Designing a minibinder against Coenzyme PQQ synthesis protein D

Our target was Coenzyme PQQ synthesis protein D from Gammaproteobacteria, with this sequence: MTASNDSTIDHTIPAAPLMMNGKYRLQWEEAQDCHVLLYPEGLVKLSDSAYEVLSRCQQPVTAADLIAQLQQDYPDAETLARDVQEFLIHALQHHWLITTDQDSAMTESQSQ

The starting design was a 73-residue minibinder: NNINMLIIPRGEFLVLLERLGGELSEEAQREIRAALEEARAEGLSEEETFERVARVALRFIKEVFEVIERELQ

Modelled complex:
Amino acid sequence: MTASNDSTIDHTIPAAPLMMNGKYRLQWEEAQDCHVLLYPEGLVKLSDSAYEVLSRCQQPVTAADLIAQLQQDYPDAETLARDVQEFLIHALQHHWLITTDQDSAMTESQSQ
Amino acid sequence: NNINMLIIPRGEFLVLLERLGGELSEEAQREIRAALEEARAEGLSEEETFERVARVALRFIKEVFEVIERELQ
Repeated sequence: MTASNDSTIDHTIPAAPLMMNGKYRLQWEEAQDCHVLLYPEGLVKLSDSAYEVLSRCQQPVTAADLIAQLQQDYPDAETLARDVQEFLIHALQHHWLITTDQDSAMTESQSQ
Repeated sequence: NNINMLIIPRGEFLVLLERLGGELSEEAQREIRAALEEARAEGLSEEETFERVARVALRFIKEVFEVIERELQ
């Protein structure tokens, strides 16, 4: 595995929980086996891996928990954490995902 | 990876459909052209036109992306 694991990811990912930006609609055209993210400024053809990540961000989730969930579901994926981190950086840059601290606040409240 | 992900701004999407529409199936051409003509007749903004046309294009989205990706090579 060489060129496909390009390590151009130099940005940090926030520790705060992430979730889908409410302006965006995740669309699935089952008959055409194609995943689309639709929003007022355009559209995105999603890769299968991008869809797997975004479909798990409909509720707040930290990057660490998201990666753990995906590793559990895809235990044989050798570059999964790097690939997810790279995608999350891009998704945040494009505002497909937004940060939230709602999960942290809920956790602190319950533990007290 | 990013190779299979395609990000298309709404204005570029509309231009690409206009330029490349002849490469689509006859049904897709008919439906997309009709949506564009209706949007023009109604005086819709670019955003409103995009919303109308994208809804139609989603029914043919695999072939739409295939044509667009071929152009972007």

Let us begin with the site. The binder's first strand paired with the target strand running from L43 to K45, while its third helix lay across the target's C34, V36 and L38 and reached Q32. Its first helix met the target's loop at P40 and E41. All the structures and outcomes here were computed, and none was measured in a laboratory.

Each candidate carried one or more replacements in the best design so far, which I will call the parent. Replacements always refer to binder residues.

The first candidate was F50N. In the third helix, F50 rested against the target's L38, P40, G42 and L43. Predicted binding was sharply reduced, and the binder could not be placed with confidence. A small polar amide probably could not stand in for an aromatic ring on this largely nonpolar patch.

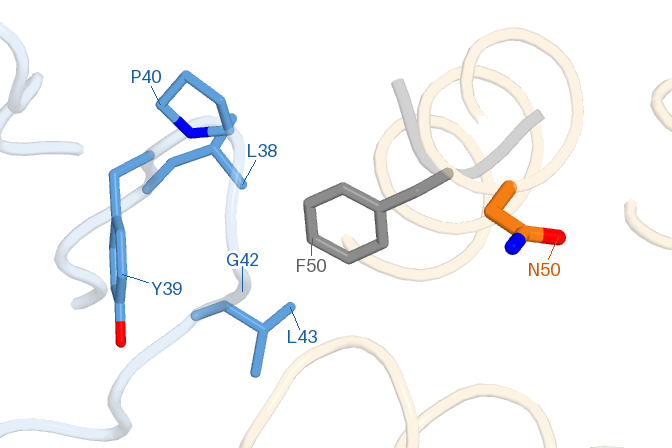
F50N is laid onto the parent's pose, with the old side chain gray, the new one orange, and target residues L38, Y39, P40, G42 and L43 blue. Each close-up shows one of several predicted models, with close polar atoms joined by dashes; the text counts only contacts that most of the models share.

Next came L6D, in the binder's strand, where L6 made a backbone hydrogen bond with the target's K45. This candidate underperformed in silico. The bond survived, and the binder's I3 even gained contacts, so the contacts do not explain the loss. Aspartate is a poor strand former, which may have outweighed any attraction to the lysine.

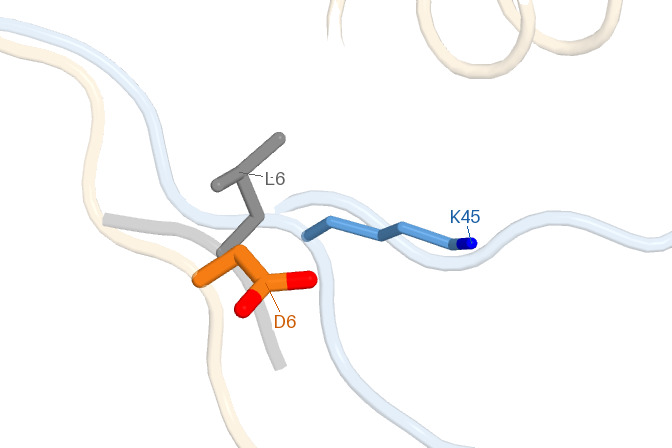
L6D is shown beside the target's K45.

L6S was then combined with F65Y. L6 paired with the target's K45, while F65, in the third helix, covered the target's C34, V36, L43 and K45. The pair was predicted to destabilize the complex greatly, and no reliable pose emerged. Serine may have weakened the strand, or the tyrosine hydroxyl may have fitted badly on a nonpolar surface; we cannot separate the two.

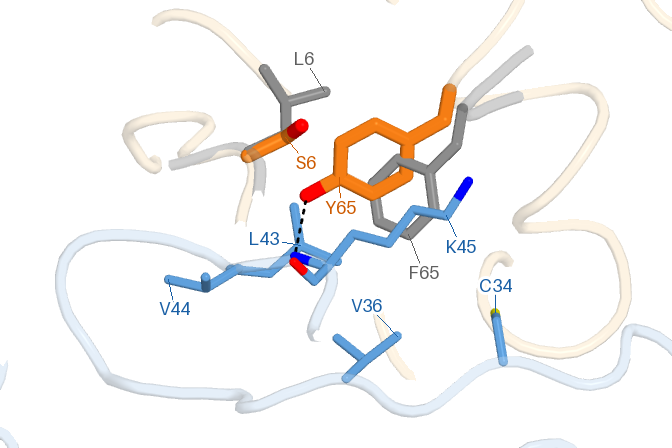
F65Y and L6S appear with target residues C34, V36, L43, V44 and K45.

Now consider R10S with I61V. R10, in the first helix, hydrogen bonded to the backbone of the target's P40 and E41. I61, in the third, touched the target's E29 and C34 and bonded through its backbone to Q32. These replacements were expected to hurt badly. S10 held on to E41 but lost P40, V61 touched Q32 without the hydrogen bond, and the binder's F65 came away from the target's C34 and V36. The binder's E47 also sat close to the target's E41, suggesting that arginine had been offsetting a repulsion between the acids.

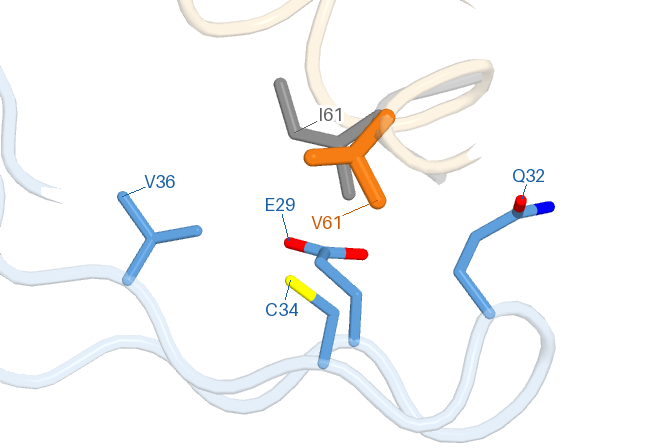
I61V is shown among target residues E29, Q32, C34 and V36.

The next candidate joined N1S to M5A. N1, at the binder's tip, only grazed the target's S49, whereas M5 reached from the strand to the target's V44, L46, F87 and W96. Predicted binding was improved, and this became the parent. A5 retained only W96, but S1 met the target's D83, and the binder's I3 settled against S49, A50 and D83. Removing methionine's bulk may have let the neighboring loop sit better, although neither replacement was tested alone.

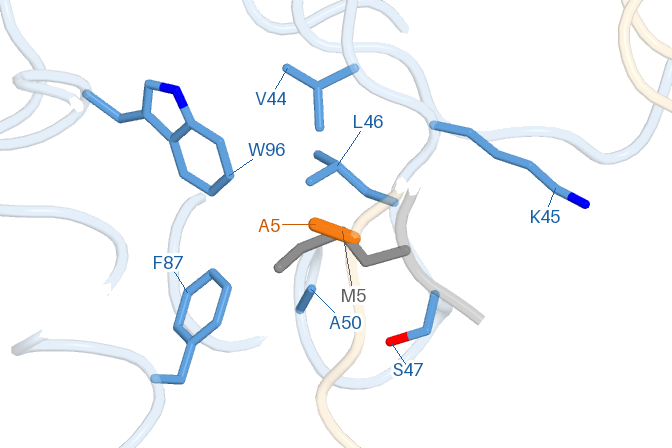
M5A is shown with nearby target residues, including V44, L46, F87 and W96.

On that parent came A54V and F65L, both in the third helix. A54 had scarcely reached the target's L38, and F65 spanned its C34, V36, L43 and K45. The candidate outperformed its parent in silico, and both replacements were carried forward. V54 still only brushed L38, and L65 kept just K45, but the backbone at binder positions 58 and 61 regained hydrogen bonds to the target's Q32 that the previous step had lost. Perhaps the pair let the helix seat differently, at the cost of some packing.

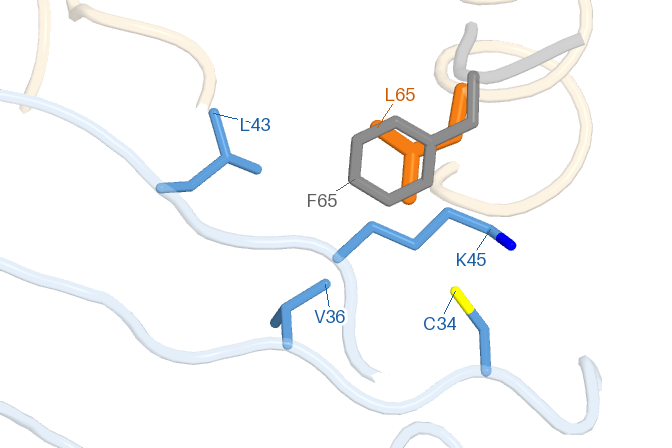
F65L appears against target residues C34, V36, L43 and K45.

Back in the strand, L6S was paired with I7F. L6 bonded to the backbone of the target's K45, and I7 nestled against the target's V44, H94 and W96. Predicted binding was reduced. S6 kept its bond, while F7 held V44 but left H94 and W96 for Y39, E41 and G42. The ring may not have fitted where isoleucine sat, though serine could share the blame.

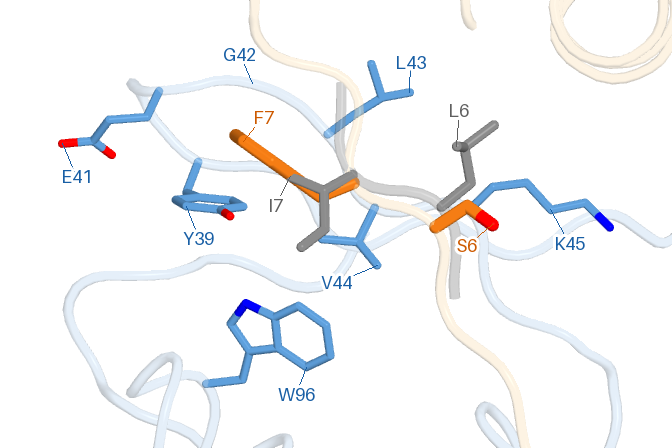
I7F and L6S are shown with target residues including Y39, E41, V44, K45 and W96.

R59F and F60L changed neighbors in the third helix. R59 bonded through its backbone to the target's Q32, which F60 hardly touched. Together they were expected to hurt. Both positions kept much the same contacts, but the binder's L58 and I61 lost their hydrogen bonds to Q32, so the cost may have come indirectly, through a shift of the helix.

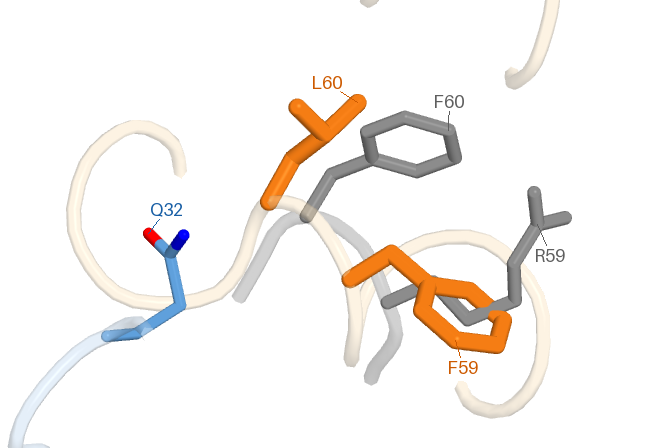
R59F and F60L are shown near the target's Q32.

Then we had E51G with K62Q, in the same helix. E51 had no lasting contact with the target, while K62 leaned on the target's Q32 and bonded to it through the backbone. Predicted binding was essentially unchanged, and the parent stayed. G51 remained out of contact and Q62 did what lysine had done, suggesting that neither charge was essential.

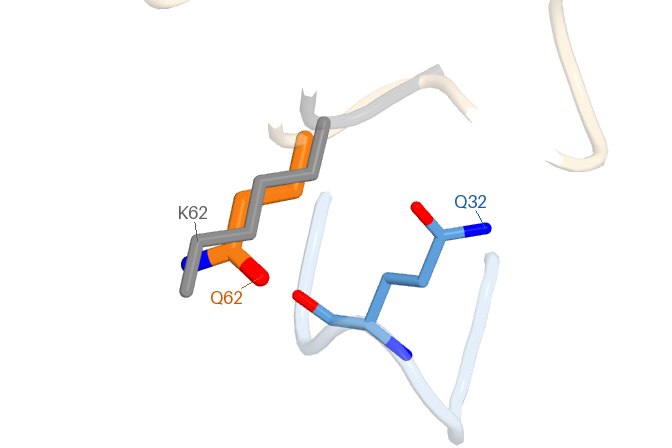
K62Q appears beside the target's Q32.

Another candidate combined R10V and L58I. R10 held the target's loop at P40 and E41; L58, in the third helix, touched the target's Q27 and E29 and bonded to Q32. This one underperformed in silico. I58 preserved those contacts, but V10 lost the hydrogen bond to P40, and the binder's F50 lost P40 too. The binder's E47 again lay near the target's E41, which points toward the missing arginine without proving it responsible.

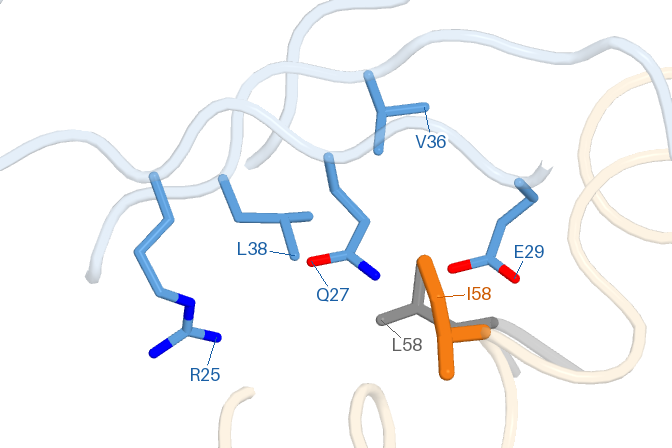
L58I is shown with target residues R25, Q27, E29, V36 and L38.

I7Y was tried alone, replacing the strand isoleucine that lay against the target's V44, H94 and W96. It was predicted to destabilize the complex. Y7 touched Y39 and V44 and, like phenylalanine before it, gave up H94 and W96. I infer that this spot suited a compact, branched side chain better than a ring.

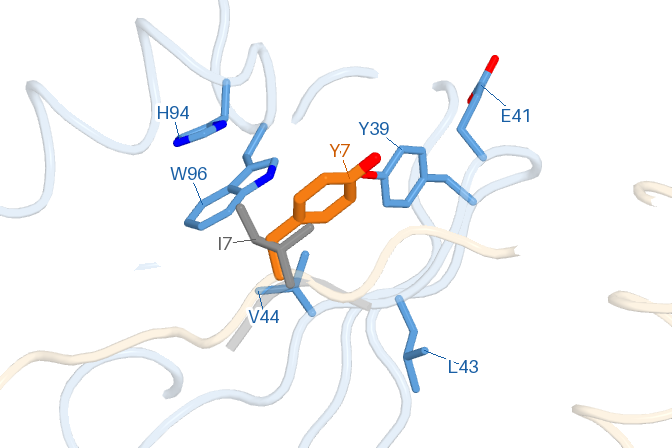
I7Y appears with target residues including Y39, V44, H94 and W96.

R10Y was next, together with V54E. R10 bonded to the target's P40 and E41, and V54 sat just at the edge of the target's L38. Predicted binding was greatly reduced, with no trustworthy pose to inspect. Losing arginine at the acidic loop and putting a carboxylate near a nonpolar leucine were both plausible causes.

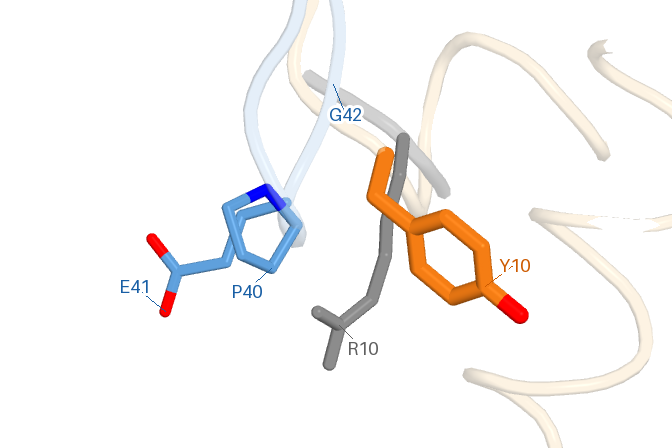
R10Y is shown by target residues P40, E41 and G42.

Turn now to I3F, in the binder's opening loop. I3 lay on the target's S49, A50, D83, V84 and F87. The candidate performed about as well as the parent in silico and was not adopted. F3 kept all those partners and added the target's V53. This helical surface apparently had room for either hydrophobic side chain, and the extra contact brought no clear benefit.

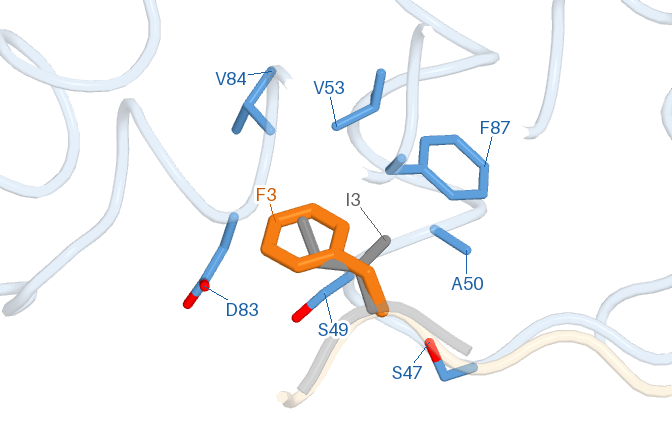
I3F is shown among target residues including S49, A50, V53, D83, V84 and F87.

I8M altered a strand residue that both paired with the backbone of the target's L43 and packed against it. The replacement was expected to hurt. M8 kept both interactions, although the binder's N2 lost a hydrogen bond to the target's S49. The local contacts offer no explanation; possibly the flexible methionine supported the strand less well than a beta-branched residue.

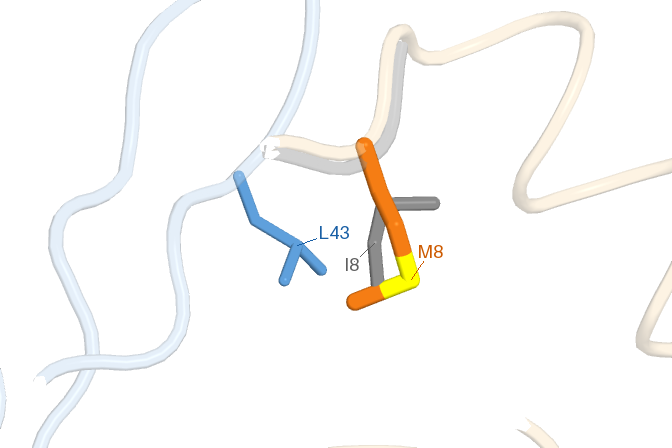
I8M appears next to the target's L43.

With N4L we returned to the opening loop, where N4 used its backbone to hydrogen bond with the target's S47. This candidate underperformed in silico by a wide margin. L4 lost that bonding and only skimmed the target's K45 and S47, while the binder's N2 and I3 let go of the target's S49 and V84, respectively. Asparagine readily adopts backbone shapes that leucine disfavors, so it may have set the course of the whole loop.

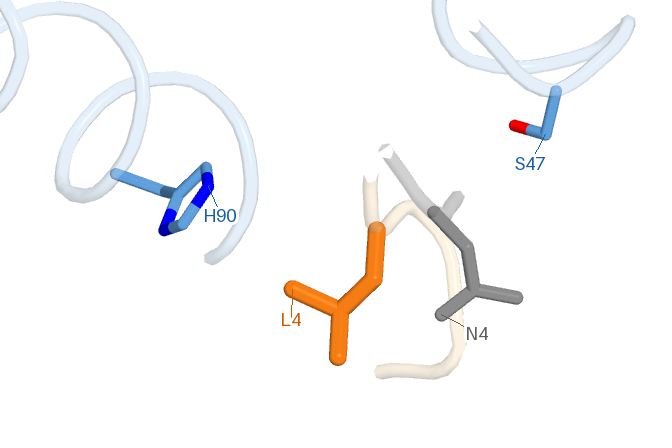
N4L is shown with target residues S47 and H90.

L6D was then combined with F50Y. L6 paired with the target's K45, and F50 lay on the target's P40, G42 and L43. Predicted binding was reduced. D6 kept the pairing, and Y50 formed hydrogen bonds to the backbone of the target's Y39 and G42 but lost L43. Since L6D had already hurt by itself on an earlier parent, we cannot say that tyrosine was harmful, only that its new bonds did not rescue the pair.

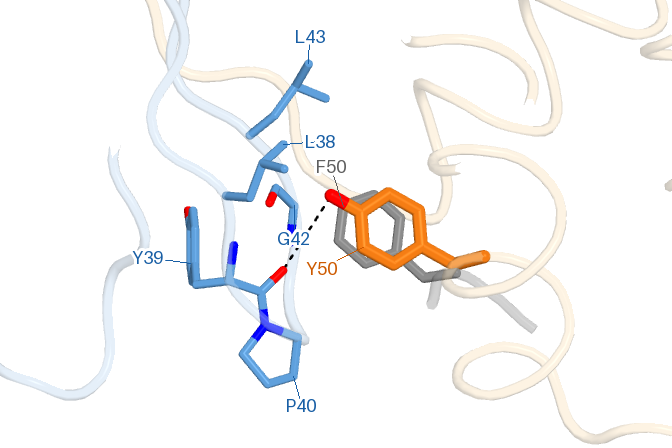
F50Y appears against target residues L38, Y39, P40, G42 and L43.

L6Q and L65A both concerned the target's K45, which L6 met through the backbone and L65 through packing. The combination was predicted to destabilize the complex. Both new residues still reached K45, but the binder's E69 no longer packed against it, and the binder's F50 and L58 lost their hold on the target's P40 and Q32, respectively. Alanine may have been too small to support the helix, or position 6 may again have missed its leucine.

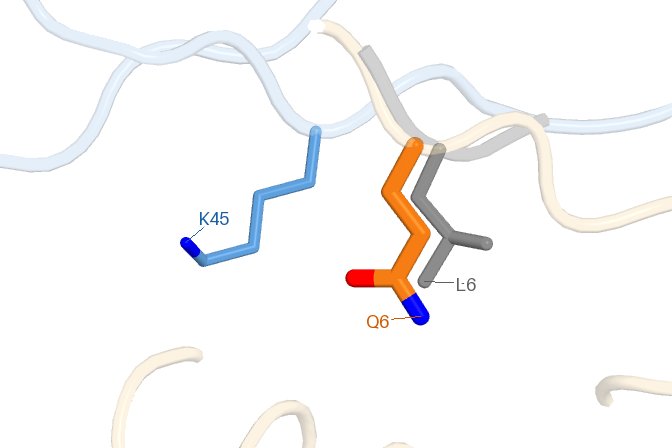
L6Q is shown beside the target's K45.

I61A shortened a third-helix residue that touched the target's E29 and C34 and bonded through its backbone to Q32. It was expected to help, and it was kept. A61 preserved those interactions and also packed against Q32, while the binder's L58 traded its bond to Q32 for contact with the target's V36. A small side chain probably let the helix lie closer. Valine had fared badly here, but in company with R10S and on a different parent.

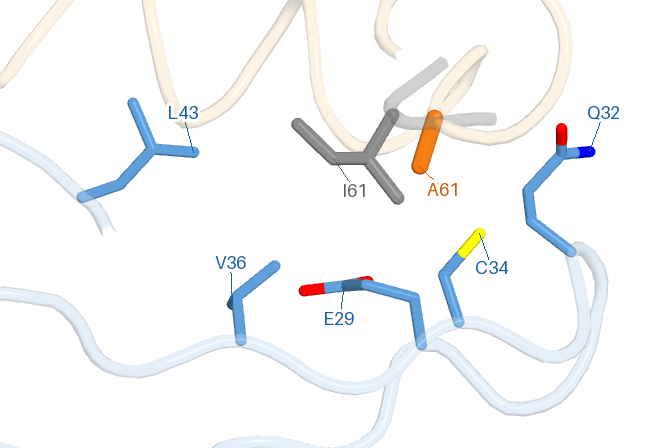
I61A appears among target residues E29, Q32, C34, V36 and L43.

That candidate was the best overall. It carried N1S, M5A, A54V, I61A and F65L, had a confidently predicted interface, and far outperformed the starting design in silico.

Its sequence was: SNINALIIPRGEFLVLLERLGGELSEEAQREIRAALEEARAEGLSEEETFERVVRVALRFAKEVLEVIERELQ

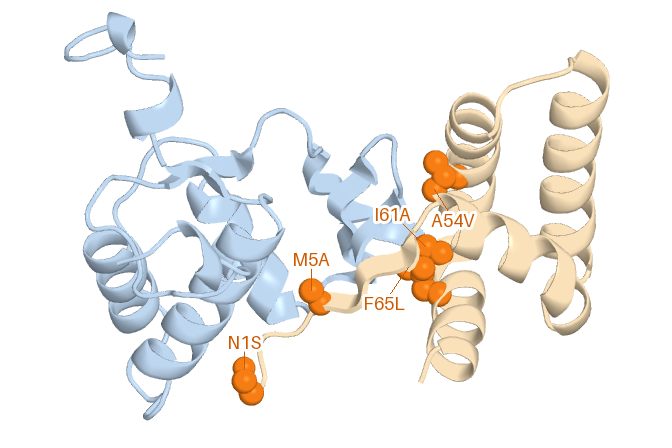
The whole final complex is shown with the target pale blue, the binder pale orange, and side chains that differ from the start as orange spheres.

So what did this target want from a binder? The predictions favored a strand paired with the target's L43 to K45, with leucine at binder position 6 and isoleucines at 7 and 8. Ahead of it, they favored a hydrophobic residue at 3 for the target's helical surface, and asparagine at 4 beside the target's S47. At the target's loop from P40 to G42, they favored phenylalanine at binder position 50 and, on the evidence of paired replacements only, arginine at 10.

They also favored modest size in places: alanine at binder position 61, against the target's Q32 and C34, and, each as half of a pair, alanine at 5 and leucine at 65. What they disfavored was a polar residue at 6, a ring at 7, methionine at 8, leucine at 4, and a small polar side chain at 50.